# Side-chain replacements in a minibinder against bacterioferritin

Bacterioferritin is an iron-storage protein of bacteria. The site considered here was a helical surface where leucines, an isoleucine and a tyrosine lay among polar and charged residues.

Target sequence: MLNINEKQVCEILDKIIAHELAGVSRYTHYALTVYGLERLSLVGYFKTHATESLDHALKAGELMTGLNGHPTIKVADIKETNKHDLASIIAESIEHETKAAEMYHQLLEAVKDKSVYLEDYARTMIGSEEQHVLEMRKIAKKA

Starting 90-residue minibinder: QTLEDFVDKAKKDIKKPENEDEAEAFLEDTLKQLEDYAEKNKNDPDFMAKFGVSAGDPDPGFKLSFRVQPYIVMVMLELVALWRKAQAER

A model of the two together, with the target as the first chain:
């Protein structure tokens, strides 16, 4: 039996879902708008990130329903910069993934020492988001 | 013929295209060959290990594809930079 504040955890998961759904839109847009010779490899890269963002939203939503929560239909706000060069969009991507990691950290603090399952989930997601940031930093150095 | 040998050859050959259309054609072909190589070797333990993936990992196919894509992106971006440098030196 989980010893957590389910209302608090569901509120955090709801924000995560909204952020990950915004990631679907963000990375779909980048895949459609990136230009130059650089786009040849980046279209697939951003499509994969859009797909992963959806998968992450679904995982967060499944946890939320298991805690008797009702997952949001909201999507977090996305700033439209109309910048389509690699340097600009990879910097925006790093910001997005960094914020995602921060939200999973909030989840970790809410469940740490209270639920082994939810703690493991949060730590795994933090690792994933930080790995994305580190990889994107490498791409940014080449931009 | 190793992945490293292929990439090393591509880094030399990318200097040959004389205009953007030729460079794009070269880059499209190179990308396809890199993707084909990764697909053909996706179950090879040595290839998986190169990208830090073990068959015992959770969902190793997904983990591998996620590690390989940034590598391919980095190679392709380096090729673009090399071509632009070669053009500037003409």
């Amino acid at each position: 039996m989980l010893n957590i504040n389910e209302k608090q955890v569901c509120e955090i998961l709801d924000k995560i879902i909204a952020h990950e759904l915004a990631g679907v839109s963000r990375y779909t847009h980048y895949a459609l708008t990136v230009y130059g010779l650089e786009r040849l490899s980046l279209v697939g890269y951003f499509k994969t990130h859009a797909t992963e963002s959806l998968d992450h939203a679904l995982k967060a939503g499944e946890l939320m329903t298991g805690l008797n929560g009702h997952p949001t239909i909201k999507v977090a706000d996305i700033k439209e910069t109309n910048k389509h060069d690699l340097a600009s969009i990879i910097a925006e991507s790093i910001e997005h993934e960094t914020k995602a990691a921060e939200m999973y950290h909030q989840l970790l603090e809410a469940v740490k020492d209270k639920s082994v399952y939810l703690e493991d989930y949060a730590r795994t997601m933090i690792g994933s988001e930080e790995q994305h940031v580190l990889e994107m930093r490498k791409i940014a150095k080449k931009a | 013929q190793t992945l490293e040998d292929f990439v090393d050859k591509a880094k030399k050959d990318i200097k040959k295209p004389e205009n953007e259309d030729e460079a794009e054609a070269f880059l499209e072909d190179t990308l396809k060959q890199l993707e084909d190589y990764a697909e053909k070797n996706k179950n090879d333990p040595d290839f998986m290990a190169k990208f830090g993936v073990s068959a015992g990992d959770p969902d190793p196919g997904f983990k591998l594809s996620f590690r390989v894509q940034p590598y391919i992106v980095m190679v392709m971006l380096e090729l673009v930079a090399l071509w632009r440098k070669a053009q500037a030196e003409r």

Binder helix 2 rested against target L37 and L40, while binder helix 4 ran from target T48 and E52, past Y45, to E38 and K142. Each trial altered the working design, meaning the highest-ranked variant up to that point. All structures and outcomes were computed by a model, and none was confirmed by experiment.

## Trial 1: L27→G, E28→D and M74→Q

In binder helix 2, L27 touched target L37 and L40, and E28 touched L40. In helix 4, M74 lay against target K138, I139 and K142. With glycine, aspartate and glutamine in their places, the model rated binding far less likely and could not place the binder reliably. Removing nonpolar surface from both helices may have been responsible, though no single replacement could be blamed.

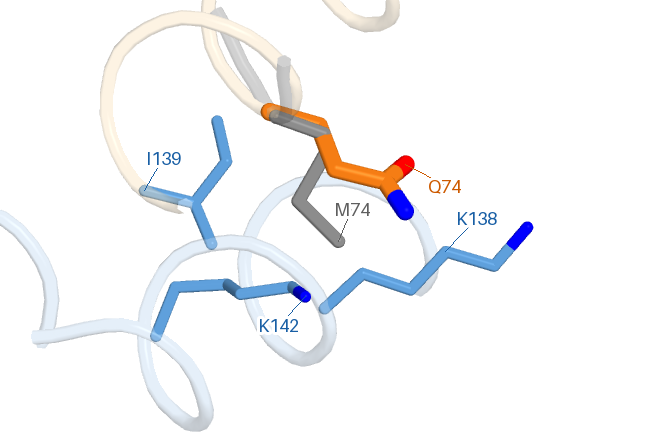
Binder M74→Q overlaid on the earlier pose, with the old side chain gray, the new one orange and target K138, I139 and K142 blue. In every panel, a dashed line is a polar contact in that particular model; the description keeps to bonds found in a majority of the models.

## Trial 2: V80→I

Binder V80, in helix 4, touched target L37. Isoleucine made the design more likely to bind, by the model, and was carried forward. I80 reached target E38 as well as L37, suggesting that the extra carbon filled spare room while preserving valine's branching near the backbone.

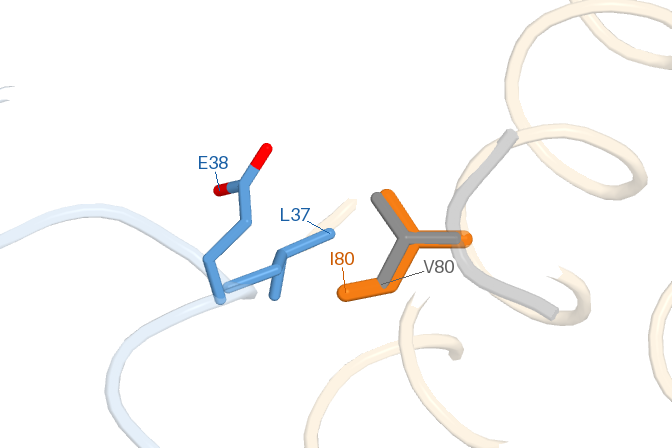
Binder V80→I beside target L37 and E38.

## Trial 3: I80→L

Binder I80, against target L37 and E38, became its isomer leucine. Predicted binding was much less likely, so isoleucine stayed. L80 kept both neighbors, but binder Q69 lost a hydrogen bond to the backbone of target G44. Moving the branch point may have shifted how the helix sat.

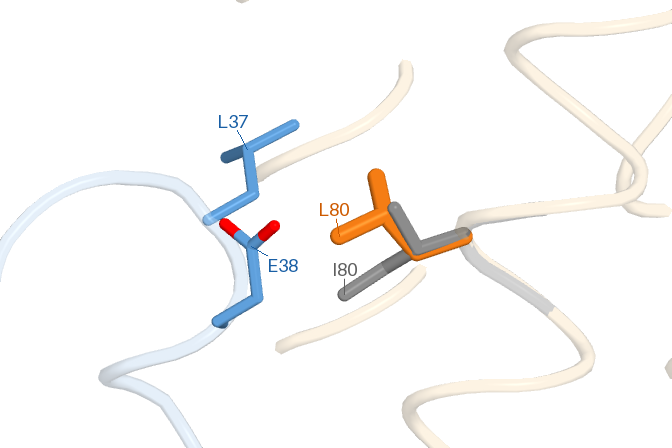
Binder I80→L with target L37 and E38.

## Trial 4: L3→F, Y71→F and V73→A

Binder L3 in helix 1 and Y71 in helix 4 had no lasting target contacts, whereas V73 nestled among target S41, L42, Y45 and I139. The model judged the variant less likely to bind, and it was dropped. Neither phenylalanine engaged the target, A73 only grazed S41 and L42, and binder Q69 traded hydrogen bonds with target G44 and T48 for one with the Y45 backbone. An underfilled pocket at position 73 was the likeliest cause.

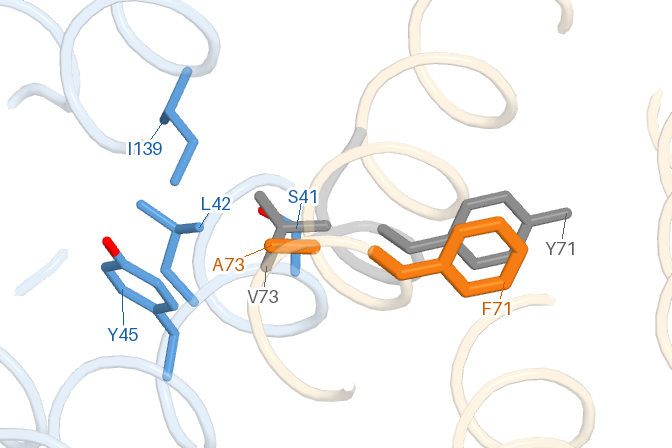
Binder V73→A and Y71→F, with target S41, L42, Y45 and I139.

## Trial 5: E28→R

This replacement reversed the charge of binder E28, which leaned on target L40. The modelled likelihood of binding hardly moved, and glutamate remained. R28 also touched L40, so the contact probably depended on the carbon stem that both side chains offer.

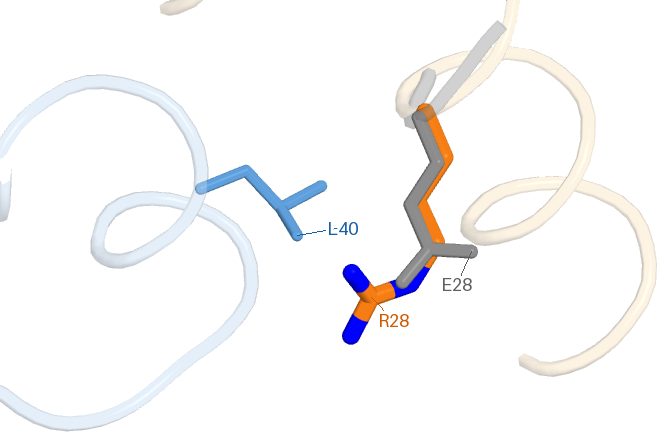
Binder E28→R next to target L40.

## Trial 6: F66→K, L77→W and R84→M

Along binder helix 4, F66 touched target T48, H49, E52 and H132; L77 touched target E38, L86 and K142; and R84 formed a salt bridge with E38. Replacing all three left the design far less likely to bind, by the model. No dependable pose emerged, so a misplaced charge, crowding by tryptophan and loss of the salt bridge were all possible causes.

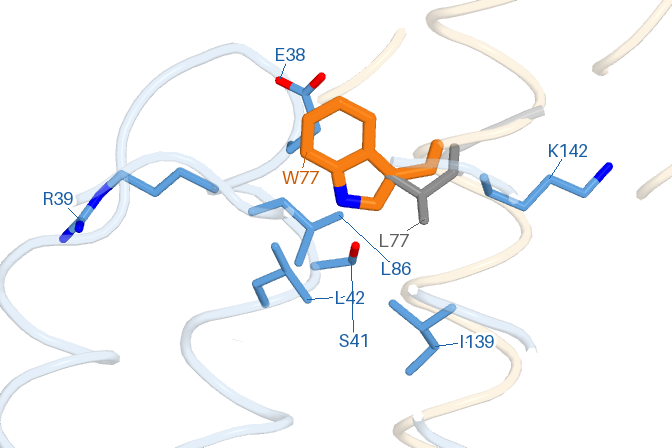
Binder L77→W overlaid on the earlier pose, among target residues including E38, L86 and K142.

## Trial 7: F66→M and P70→A

Binder F66 sat among target T48, H49, E52 and H132, and P70, a turn along helix 4, met target Y45 and E135. The model found this variant far more likely to bind, and it became the working design. M66 kept the ring's partners, A70 touched E135, and binder M76 gained target L40. Proline lacks the backbone hydrogen that helices use for bonding, so alanine may have relieved strain, while flexible methionine may have fitted more easily. Neither was tested alone.

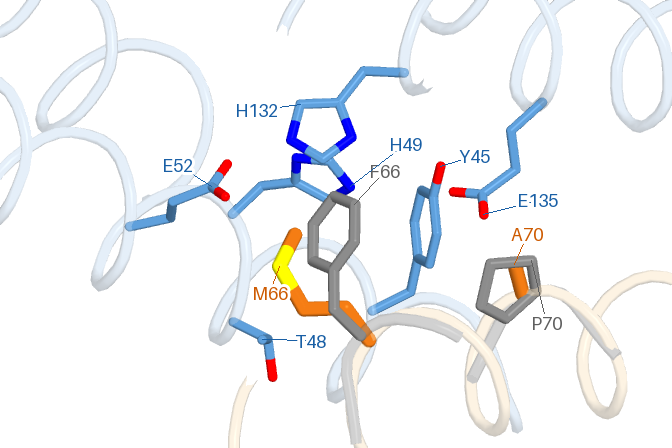
Binder F66→M and P70→A, with target Y45, T48, H49, E52, H132 and E135.

## Trial 8: F62→Y and R84→N

Toward opposite ends of binder helix 4, F62 lay on target T48, T51 and E52, and R84 paired with target E38. Binding became much less likely in the prediction. Y62 hydrogen-bonded to the target backbone at T48 and E52, but N84 had no lasting partner, and binder Q69 lost its bond to target G44. The new bonds apparently did not repay the losses.

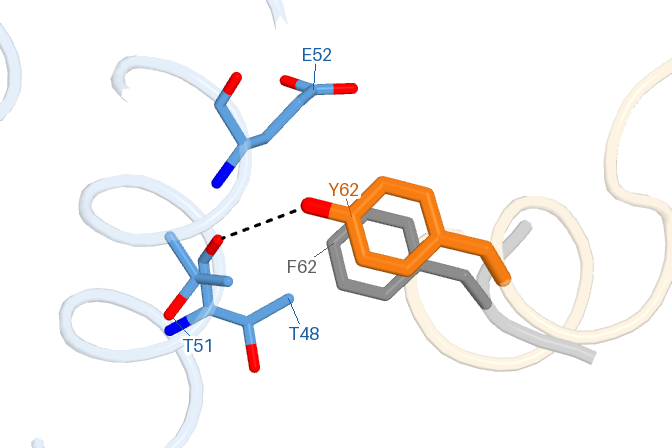
Binder F62→Y beside target T48, T51 and E52.

## Trial 9: A70→I

Binder A70, touching target E135, was enlarged to isoleucine. By the model, the result was far less likely to bind. I70 added contact with target Y45, while binder M66 lost target E52 and H132. The bulkier side chain plausibly propped the helix away from the surface, gaining a local contact at its neighbor's expense.

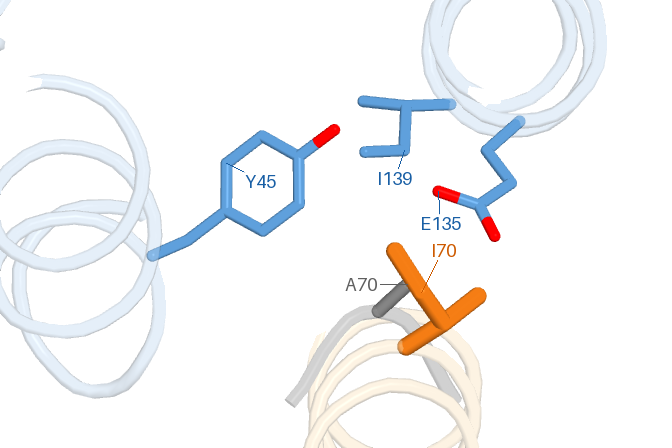
Binder A70→I with target Y45, E135 and I139.

## Trial 10: L27→Y, S65→H and R67→K

Binder L27 rested on target L37 and L40. In helix 4, S65 brushed target T48, and R67 brushed target Q131 and E135. Together the replacements sharply lowered the predicted likelihood of binding. Y27 kept both leucines, H65 hydrogen-bonded to T48, and K67 formed a salt bridge with E135. However, binder M76 and W83 lost target L40 and L37 respectively, perhaps because tyrosine crowded that patch.

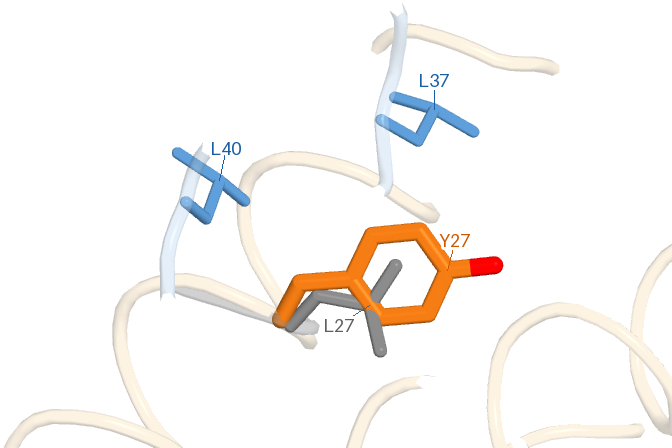
Binder L27→Y against target L37 and L40.

## Trial 11: E28→I and M76→L

Binder E28 and M76 shared target L40, and M76, in helix 4, also touched target S41. The model made this pair much less likely to bind. Both new residues kept those contacts, but binder L31 lost L40 and S41. Farther away, binder F62 moved from target T48 to D55, and binder D59 approached target D55 and K59. The pattern suggested that the whole binder had shifted.

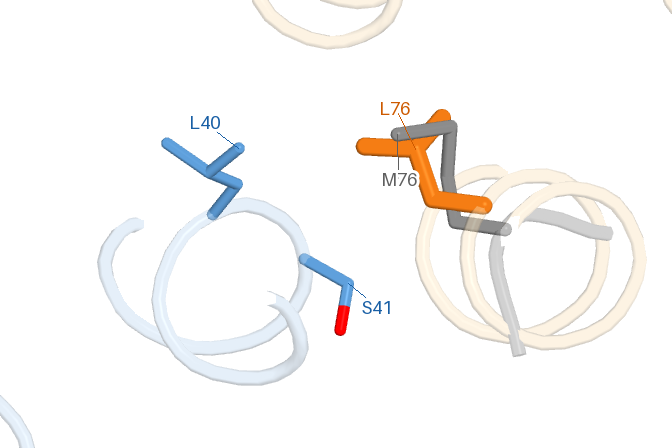
Binder M76→L near target L40 and S41.

## Trial 12: L77→M

Binder L77 fitted between target E38, L86 and K142. With methionine, computed binding was far less likely. M77 left E38 and reached target I139 and A143, while binder M66 lost target E52 and binder Q69 lost its bond to target G44. Binder D59 and R67 gained polar contacts, but the longer side chain seemed to have reseated the helix unfavorably.

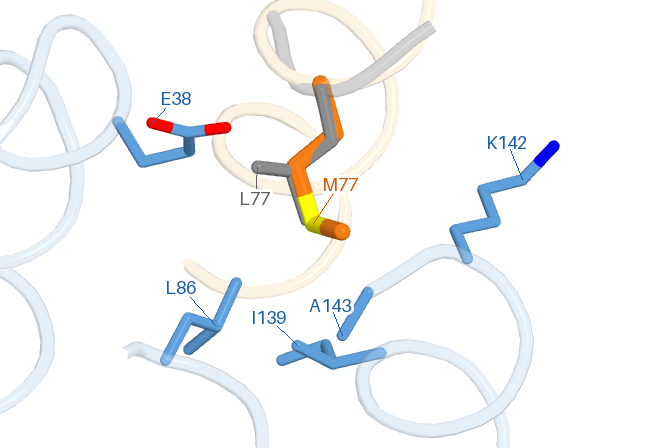
Binder L77→M among target E38, L86, I139, K142 and A143.

## Trial 13: K50→M, F62→M and S65→L

Binder K50, in helix 3, had no persistent target contact; F62 lay on target T48, T51 and E52; and S65 skimmed T48. This combination was more likely to bind, by the model, and all three replacements entered the working design. M50 stayed off the interface and M62 only grazed T48 and T51, but L65 settled against T48. Leucine covering the threonine's methyl group may have helped, despite binder D59 nearing the like-charged target D55, although the contributions were not separated.

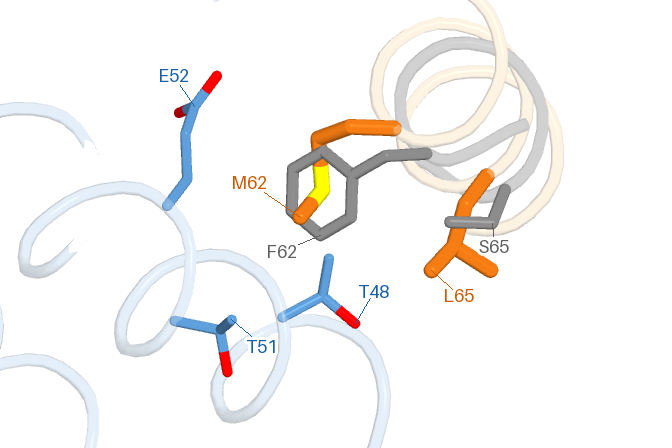
Binder F62→M and S65→L, with target T48, T51 and E52.

## Trial 14: E20→K, E24→F and L31→F

In binder helix 2, E20 and E24 touched target L37, and L31 touched target L40 and S41. The variant came out far less likely to bind in the model, with no trustworthy arrangement of the chains. Two new rings might have overfilled the leucine patch, but there were no contacts to check this against.

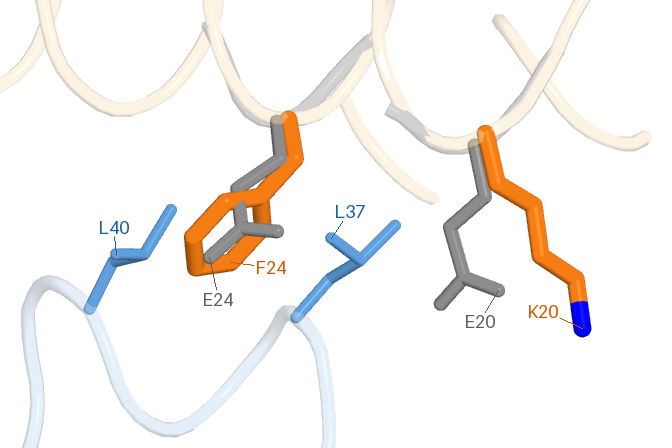
Binder E24→F and E20→K overlaid on the earlier pose, with target L37 and L40.

## Trial 15: M62→S and A70→I

Both binder residues now made only light contact, M62 with target T48 and T51, and A70 with target Y45 and E135. The predicted chance of binding fell steeply. S62 disengaged, I70 pressed on Y45 and E135, and binder L65 and M66 lost target T48 and E52 respectively. The resemblance to trial 9 pointed to excess bulk at position 70.

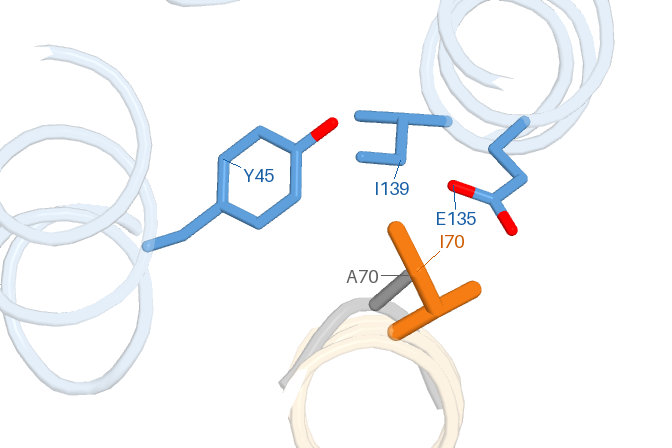
Binder A70→I beside target Y45, E135 and I139.

## Trial 16: P58→H, I72→E and L77→F

Binder loop residue P58 touched target T124. In helix 4, I72 grazed target S41, and L77 met target E38, L86 and K142. The model considered the variant about as likely to bind, and it was not adopted. H58 added a hydrogen bond to target K59, E72 stayed peripheral, and binder E78 paired with K142. F77 touched target E38, L42, I139, K142 and A143. Unlike methionine it retained E38, which may have mattered, though the other replacements could have masked a cost.

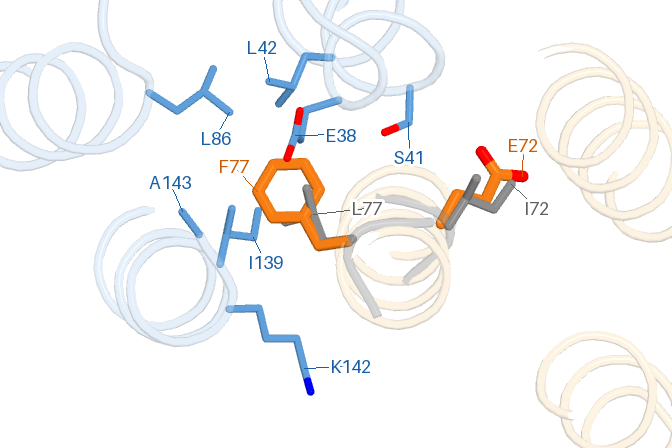
Binder L77→F and I72→E, with target residues including E38, S41, L42, I139 and K142.

## Trial 17: I80→K

Lysine replaced binder I80 beside target L37 and E38. Binding was much less likely, according to the model. K80 kept both contacts and formed a salt bridge with E38, but binder R84 lost its own bridge, and binder E24 and L27 lost target L37 and L40 respectively. The new charge probably competed with an existing pair.

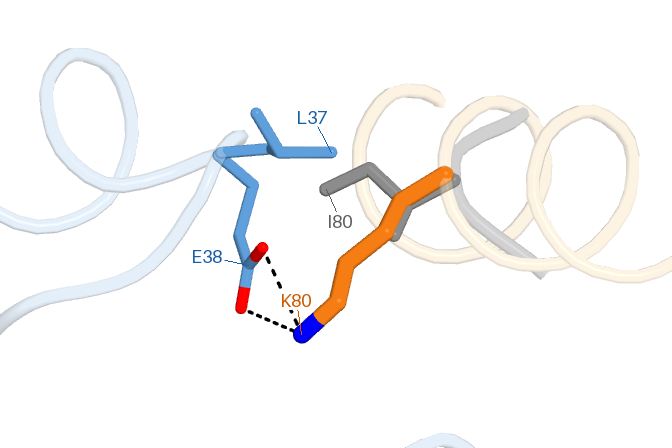
Binder I80→K next to target L37 and E38.

## Trial 18: A70→V and I80→E

Binder A70 lightly touched target Y45 and E135, while I80 lay on target L37 and E38. The model rated the double replacement far less likely to bind. V70 pressed more closely on its neighbors, E80 put negative charge beside E38, and binder R84 lost its salt bridge. Repulsion and crowding may both have contributed.

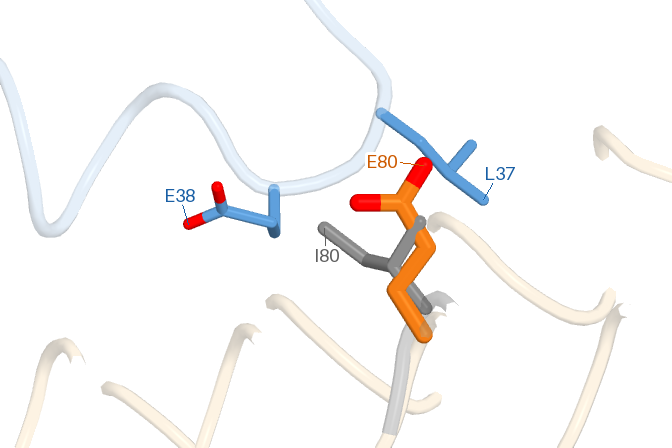
Binder I80→E with target L37 and E38.

## Trial 19: L65→K

Binder L65, resting on target T48, became lysine. Predicted binding was about as likely as before, and leucine was retained. K65 still lay against T48, presumably using its carbon chain in place of leucine's nonpolar surface.

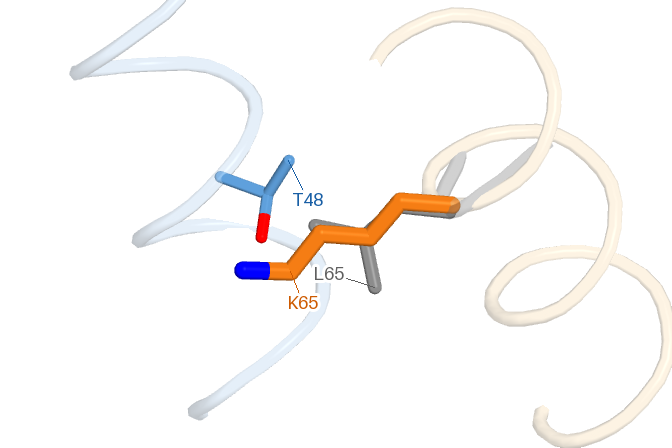
Binder L65→K beside target T48.

## The resulting design

The highest-ranked design came from trial 13 and carried K50→M, F62→M, S65→L, F66→M, P70→A and V80→I. By the model, it was far more likely to bind than the start, and its interface was predicted with confidence.

Final sequence: QTLEDFVDKAKKDIKKPENEDEAEAFLEDTLKQLEDYAEKNKNDPDFMAMFGVSAGDPDPGMKLLMRVQAYIVMVMLELIALWRKAQAER

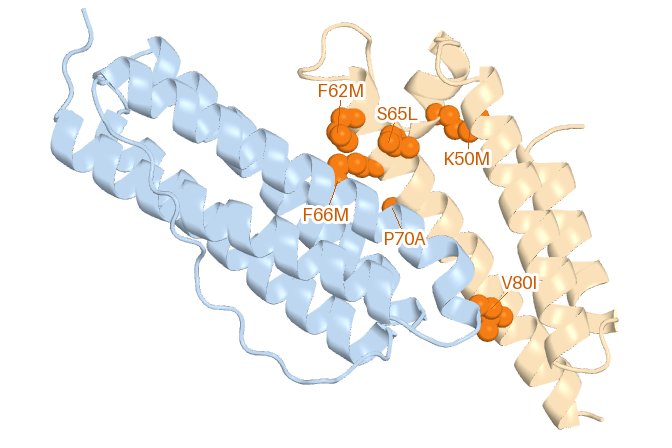
The final complex, with the target pale blue, the binder pale orange and side chains that differ from the start as orange spheres.

## What this target wanted from a binder

The predictions favored a closely fitted, largely nonpolar face on binder helix 4. V73 filled the space by target L42 and Y45, M74 and L77 lay by target K142, and isoleucine was the preferred shape at position 80. Binder L27, L31, M76 and W83 covered the patch around target L37 and L40. Toward the other end, the model favored flexible M66 together with small A70, and accepted either leucine or lysine at position 65. The polar anchors were binder Q69, bonded to target G44 and T48, and binder R84, paired with target E38.

The predictions argued against bulk at binder position 70 and charge at 80, and, less directly, against shrinking V73 or adding rings to the contact face of helix 2. Even the mild-looking I80→L and L77→M were costly. Extra hydrogen bonds or salt bridges generally did not compensate when established contacts were disturbed.